The target was a heme-binding protein from Chitinophaga.

Target sequence: MHTRDIECCFRTENLFRVLQIAVRKAASIQVPISVCIADASGLSLAFLRMDGASLVSVDLAQKKAYTAAMFKMATKDLGAFRQPAASFPMETILGGKIVTFGGGIPLLYNDHLIGAIGVSGSRAEQDHEIAQAAADAFPDIAC

Starting binder sequence: SREFEEKTGKAFSAAHNFLLDHATPEQRRQFFKHLIIAIRKKPKKTLLILARATREFLKTPKAKDNAQFRSLAEEFLAAVDAQ

Modelled complex:
């Protein structure tokens, strides 16, 4: 994918639509969240905090997006770093920017990393479901 | 299970890539230090997954071009082999 095509994926209007999908999904299951869209370098491009979303969700949504971009993996799949038998201190090593529980999802197009979505505000499983809904809609919105 | 093992291997390979692209030398040292300390506590099956991922990553040009990473990773592999 050409760099200019990737930049077109993140036009402001596309970012709003992706954020809206996440917010509508969160509202449908009655959980207030913060949502972040980041580019492939993990730079936050857009952010929205729903009314009632916890203060910690502001930071965590951004870290989940960053982590998903850096690892090209859903953050729920990084749970191996937290398992007692397999744990290593990734969060500590990297200055607290890495999150190893659900809610971060990489945005991929034809296997190329375009960016990532991070969602925080509820249980990790629900955060993941909301992020997945936005990620599933992303190709049709922005590509 | 199989899904857990595959995701563990993939996550560990991604961590190696992250260490080379984004970590400082001190962060790389701390990663492998903690990994070596934890060897005695890990199931043998898990150690083999981690070792395989590390051996495969060492074959990449990116890993070959970083002498500090190679030295740390080889120390980890030697510690696994000593178990």
């Amino acid at each position: 994918m050409h760099t200019r095509d990737i930049e077109c994926c993140f036009r402001t209007e596309n970012l709003f639509r992706v954020l809206q999908i996440a917010v509508r999904k969160a509202a449908s299951i009655q959980v207030p969240i913060s949502v972040c869209i980041a580019d492939a370098s993990g730079l936050s491009l857009a952010f929205l905090r729903m009314d009632g979303a916890s203060l910690v969700s502001v930071d965590l949504a951004q870290k989940k997006a960053y982590t998903a971009a850096m690892f090209k993996m859903a953050t729920k799949d990084l749970g191996a770093f937290r398992q007692p038998a397999a744990s290593f201190p990734m969060e500590t090593i990297l200055g607290g920017k890495i999150v190893t529980f659900g809610g971060g999802i990489p945005l991929l197009y034809n296997d190329h990393l375009i960016g990532a979505i991070g969602v925080s505000g509820s249980r990790a499983e629900q955060d993941h479901e909301i992020a997945q809904a936005a990620a599933d809609a992303f190709p049709d919105i922005a590509c | 299970s199989r899904e857990f093992e595959e995701k563990t291997g993939k996550a560990f390979s991604a961590a190696h890539n992250f260490l080379l692209d984004h970590a400082t030398p001190e962060q790389r040292r701390q990663f492998f230090k903690h990994l070596i300390i934890a060897i005695r506590k890990k199931p043998k099956k898990t150690l083999l997954i981690l070792a395989r991922a590390t051996r495969e990553f060492l074959k990449t040009p990116k890993a070959k071009d970083n002498a500090q990473f190679r030295s740390l990773a080889e120390e980890f592999l030697a510690a696994v082999d000593a178990q």

Nothing here was measured at the bench: both the structures and the outcomes are computed predictions.

The binder replacement A11V was disfavored by the calculation relative to the starting design. In helix 1, A11 had rested against target M73 and F81. Valine kept F81 but exchanged M73 for L78. The salt bridge from binder K7 to target D77 disappeared, although binder Q27 gained a hydrogen bond to the backbone of target L94. The branched side chain may have nudged a closely fitted helix out of place. The starting design remained the running best.

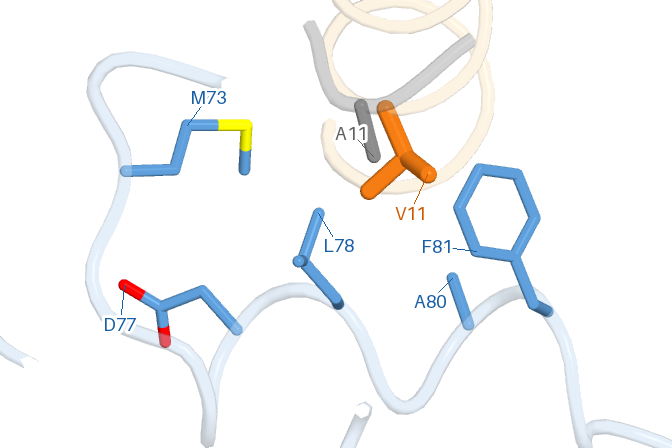
A11V beside target M73, L78 and F81, with the old side chain in gray, the new one in orange and target residues in blue. In every panel, a dashed line is a polar contact in that particular model; the description keeps to bonds found in a majority of the models.

The variant A14N+F18Y was predicted to bind more tightly and became the running best. Both positions lay in helix 1. N14 kept alanine's contact with target F71 and added a hydrogen bond to its backbone. Y18 preserved the ring's packing against target M70, F71, L94 and I98, while also touching Y66 and hydrogen-bonding to it. Tyrosine can supply a polar bond without giving up a nonpolar face, but this pair alone could not show which replacement helped.

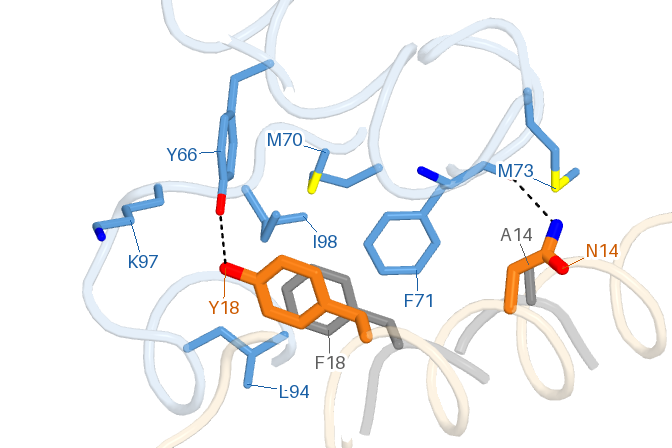
F18Y and A14N among target Y66, M70, F71, L94 and I98.

K44T left the modelled interaction about as strong as before and was not kept. The loop lysine had no stable partner, and threonine only grazed target A85. New contacts elsewhere, including a hydrogen bond from binder T46 to target Q83, brought no evident advantage.

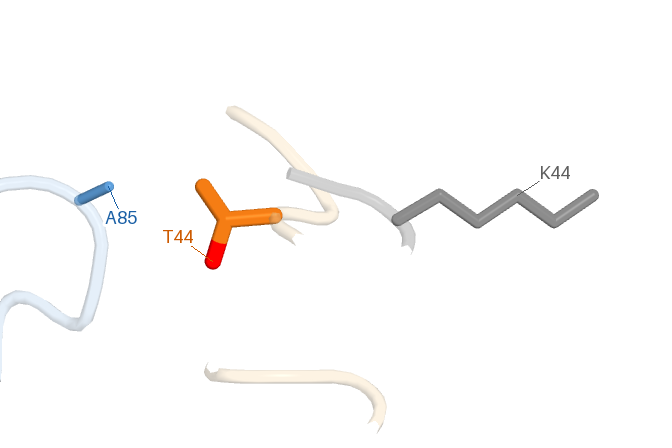
K44T near target A85, with the old binder laid onto the new pose.

A11L+K42N underperformed the running best by a wide margin in silico. Leucine retained target M73 and F81 and reached F71 and L78 as well, while binder A15 lost F71. In the loop, K42 had touched target A86 and hydrogen-bonded to S87, whereas asparagine merely brushed A85 and A86. Crowding along helix 1, the lost hydrogen bond, or both could have been responsible.

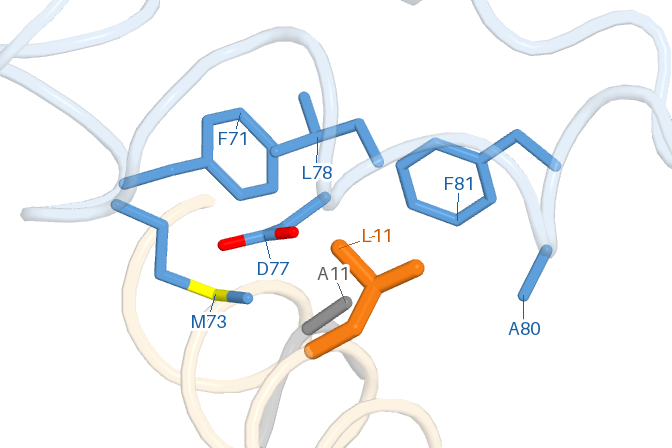
A11L with target F71, M73, L78 and F81.

The calculation was indifferent to A38G, which was not carried forward. Neither alanine nor glycine at this helix 2 position made a lasting contact with the target in this comparison, so the methyl group appeared dispensable.

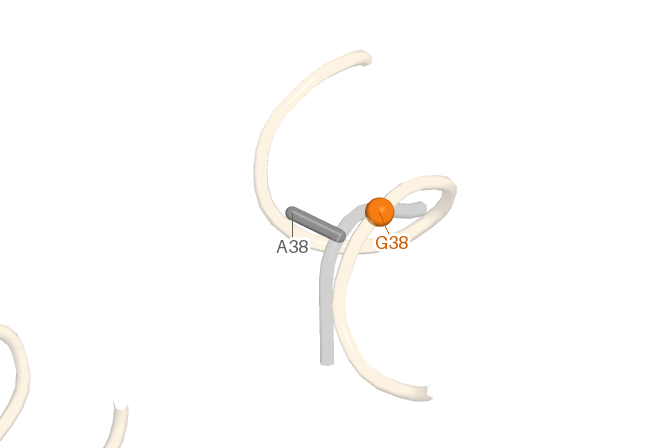
A38G, with no target residue close enough to be drawn.

With Y18G, the modelled interaction became far weaker. Tyrosine had bonded to target Y66 and covered the nonpolar patch of M70, F71, L94 and I98. Without it, the binder could not be placed reliably on the target. Losing the ring probably removed a central anchor, and glycine may also have loosened helix 1.

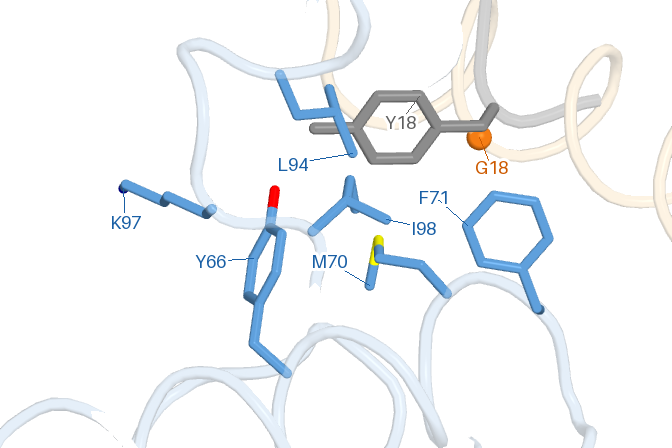
Y18G with target Y66, M70, F71, L94 and I98.

P43M was strongly disfavored by the calculation. The loop proline had leaned on target A85, and the methionine variant yielded no trustworthy bound arrangement. So modest a contact hardly explained the loss, but proline's constrained backbone may have held the loop in a useful shape.

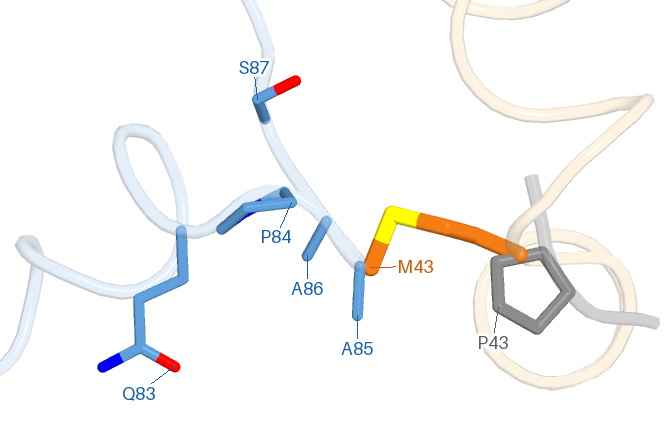
P43M laid onto the earlier design's pose, near target P84, A85 and A86.

F12V+Q30V was predicted to bind much more weakly than the running best. From helix 1, F12 had reached the rings of target F81 and F88, but valine scarcely met F81. In helix 2, V30 sat more firmly against target I93 than glutamine had. Binder A15 and F31 picked up target F81 as binder A11 lost it. The missing aromatic bulk was a plausible cause, though the replacements were not tested separately.

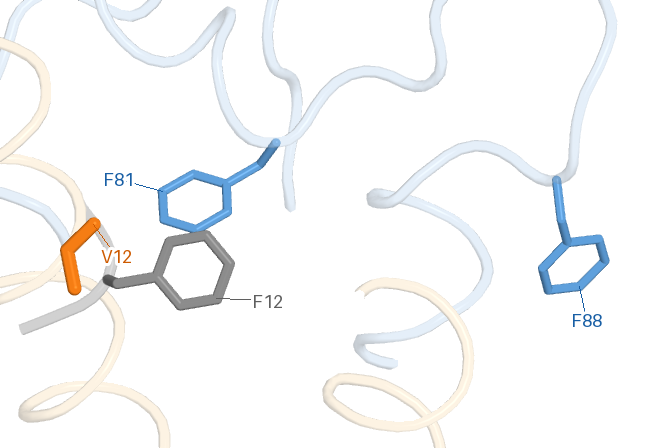
F12V facing target F81 and F88.

F31P+H34A, both in helix 2, also fell far short in silico. F31 had contacted target F88 and M90, and proline traded M90 for I93. H34 had spanned target F88, P89 and I93, of which alanine retained only P89. Besides removing rings from a nonpolar surface, the pair put proline inside a helix, where its lack of an amide hydrogen could have distorted the backbone.

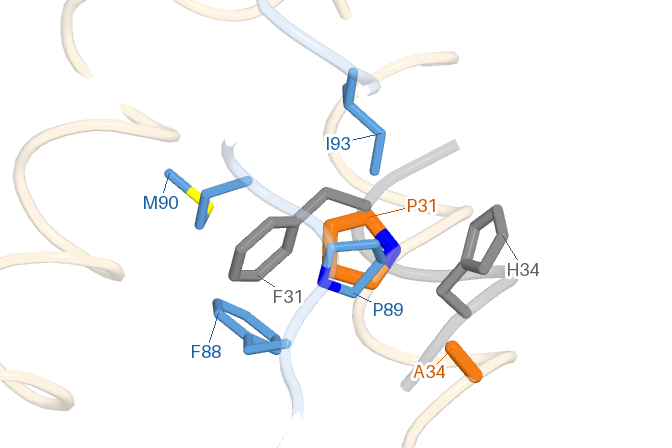
F31P and H34A opposite target F88, P89, M90 and I93.

H34Y+P43F made the modelled interaction much weaker. Tyrosine kept histidine's partners and added target S87, while phenylalanine touched target P84 as well as A85. Binder Q27 gave up target L94 for a hydrogen bond to the backbone of I93. The broader contacts did not account for the result. Removal of the loop proline was again a suspect, although Y34 could have contributed.

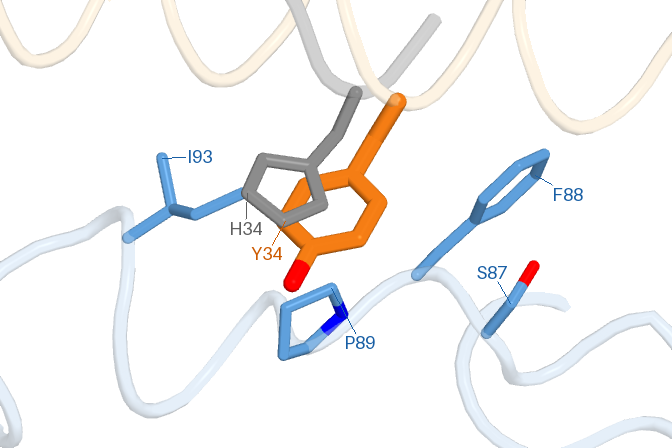
H34Y beside target S87, F88, P89 and I93.

The calculation heavily disfavored Y18F+Q27D. Phenylalanine still covered the nonpolar patch but lost both the packing and the hydrogen bond with target Y66. In helix 2, position 27 shifted from target L94 to I93. A carboxylate is costly to strip of water beside such hydrophobic residues, which may have compounded the loss of the hydroxyl.

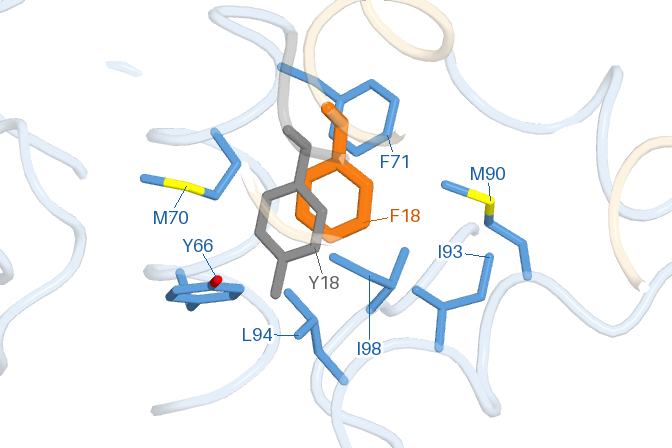
Y18F with target Y66, M70, F71, L94 and I98.

N14A outperformed the running best in silico and took its place. The restored alanine still touched target F71, without asparagine's hydrogen bond to the backbone. That bond may not have repaid the cost of partly burying an amide, and alanine also suits a helix better. The design now differed from the start only by F18Y, which identified tyrosine as the source of the earlier predicted gain.

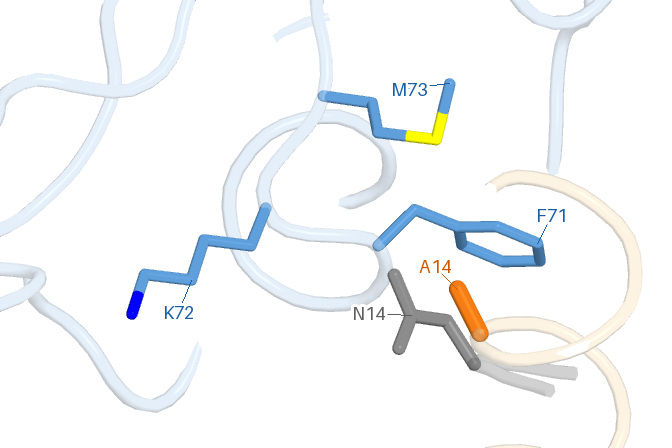
N14A next to target F71, K72 and M73.

Against this new running best, A14L+A23L was expected to bind far more weakly. L14 contacted target M73 in addition to F71, and the previously unengaged loop position 23 reached target L94. Other contacts appeared too, but binder K7, A11 and H34 lost their packing against target D77, M73 and F88, respectively. Added bulk at either site may have disturbed the seating of the helices.

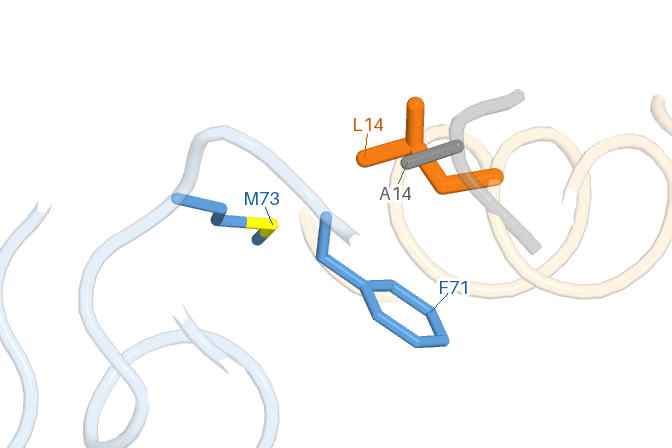
A14L against target F71 and M73.

L50G+D65A was favored by the calculation, and both replacements entered the running best. Neither position 50 in helix 3 nor position 65 in helix 4 engaged the target consistently, before or after. Binder K44 gained a contact with target A85, while binder T8 lost one with target A80. These shifts did not explain the improvement, which may have arisen indirectly through the binder's fold.

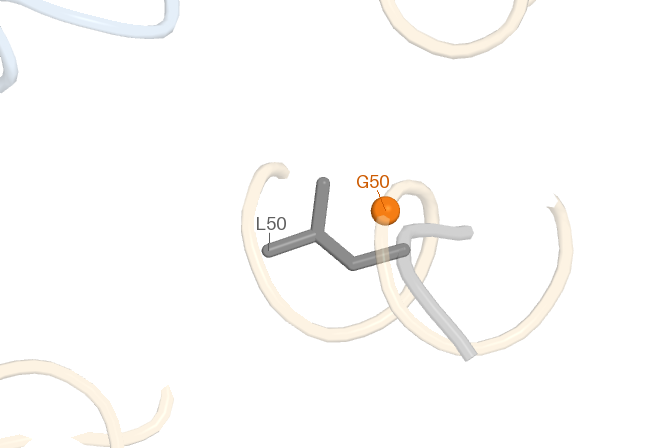
L50G, with no target residue near enough to be shown.

The modelled interaction weakened sharply with L19V+K41M. In helix 1, valine made firmer contact with target L94 than leucine had. In helix 2, lysine had skimmed target A85, and methionine made similarly faint contacts with P84, A85 and S87. Binder T8 regained target A80, but binder F31 and K44 parted from target F81 and A85, respectively. This suggested a less favorable fit, attributable to neither replacement alone.

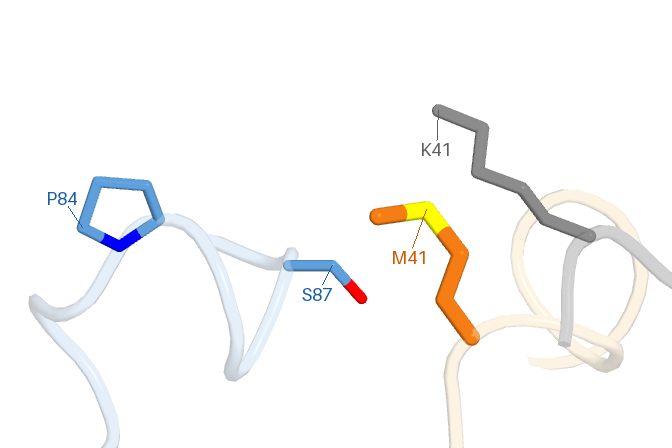
K41M near target P84 and S87, with the old binder laid onto the new pose.

K44T+A67P performed about level with the running best in silico and was not adopted. Threonine gave up the loop lysine's contact with target A85, and position 67 in helix 5 had no regular target partner in either form. As before, the K44 side chain seemed to matter little.

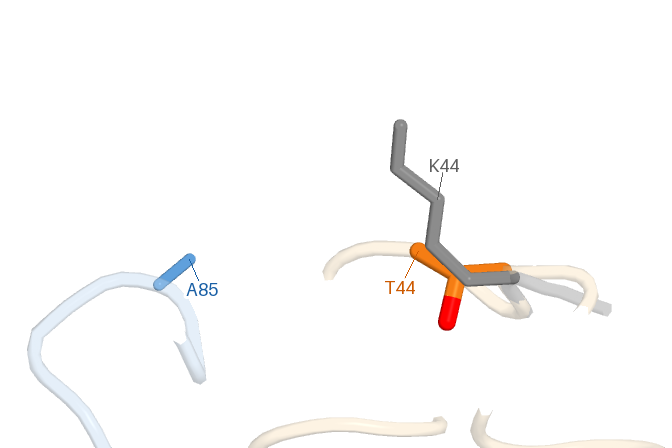
K44T beside target A85.

The best design overall carried F18Y+L50G+D65A. It had a confidently modelled interface and was predicted to bind far more tightly than the start.

Final binder sequence: SREFEEKTGKAFSAAHNYLLDHATPEQRRQFFKHLIIAIRKKPKKTLLIGARATREFLKTPKAKANAQFRSLAEEFLAAVDAQ

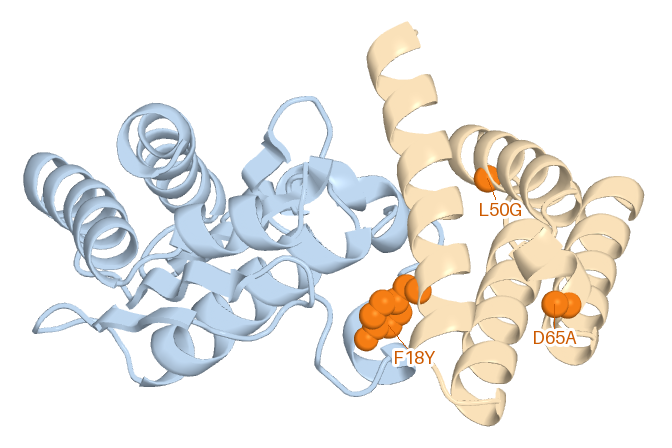
The whole final complex, with the target in pale blue, the binder in pale orange and the side chains that differ from the start as orange spheres.

For this target, the predictions favored a largely nonpolar face built from binder helices 1 and 2. The clearest preference was tyrosine at position 18, with its ring against target M70, F71, L94 and I98 and its hydroxyl bonded to Y66. Alanine was preferred at binder positions 11 and 14, where helix 1 ran close to target F71, M73 and F81. Binder F12, F31 and H34 laid rings against the target surface formed by F81, F88, P89, M90 and I93, although the evidence for keeping them came only from paired replacements. Binder K7 supplied a salt bridge to target D77 that was never tested directly. In the binder's loop, proline was favored at 43, while position 44 tolerated threonine.

The calculations disfavored variants that enlarged the close-fitting alanines, stripped away interface rings or replaced P43. Proline at binder position 31 and aspartate at 27 were also suspect, though neither was tried alone. Extra contacts or hydrogen bonds did not ensure tighter predicted binding, and the favored pattern was small side chains where the helix approached closely and rings where there was a nonpolar patch to cover.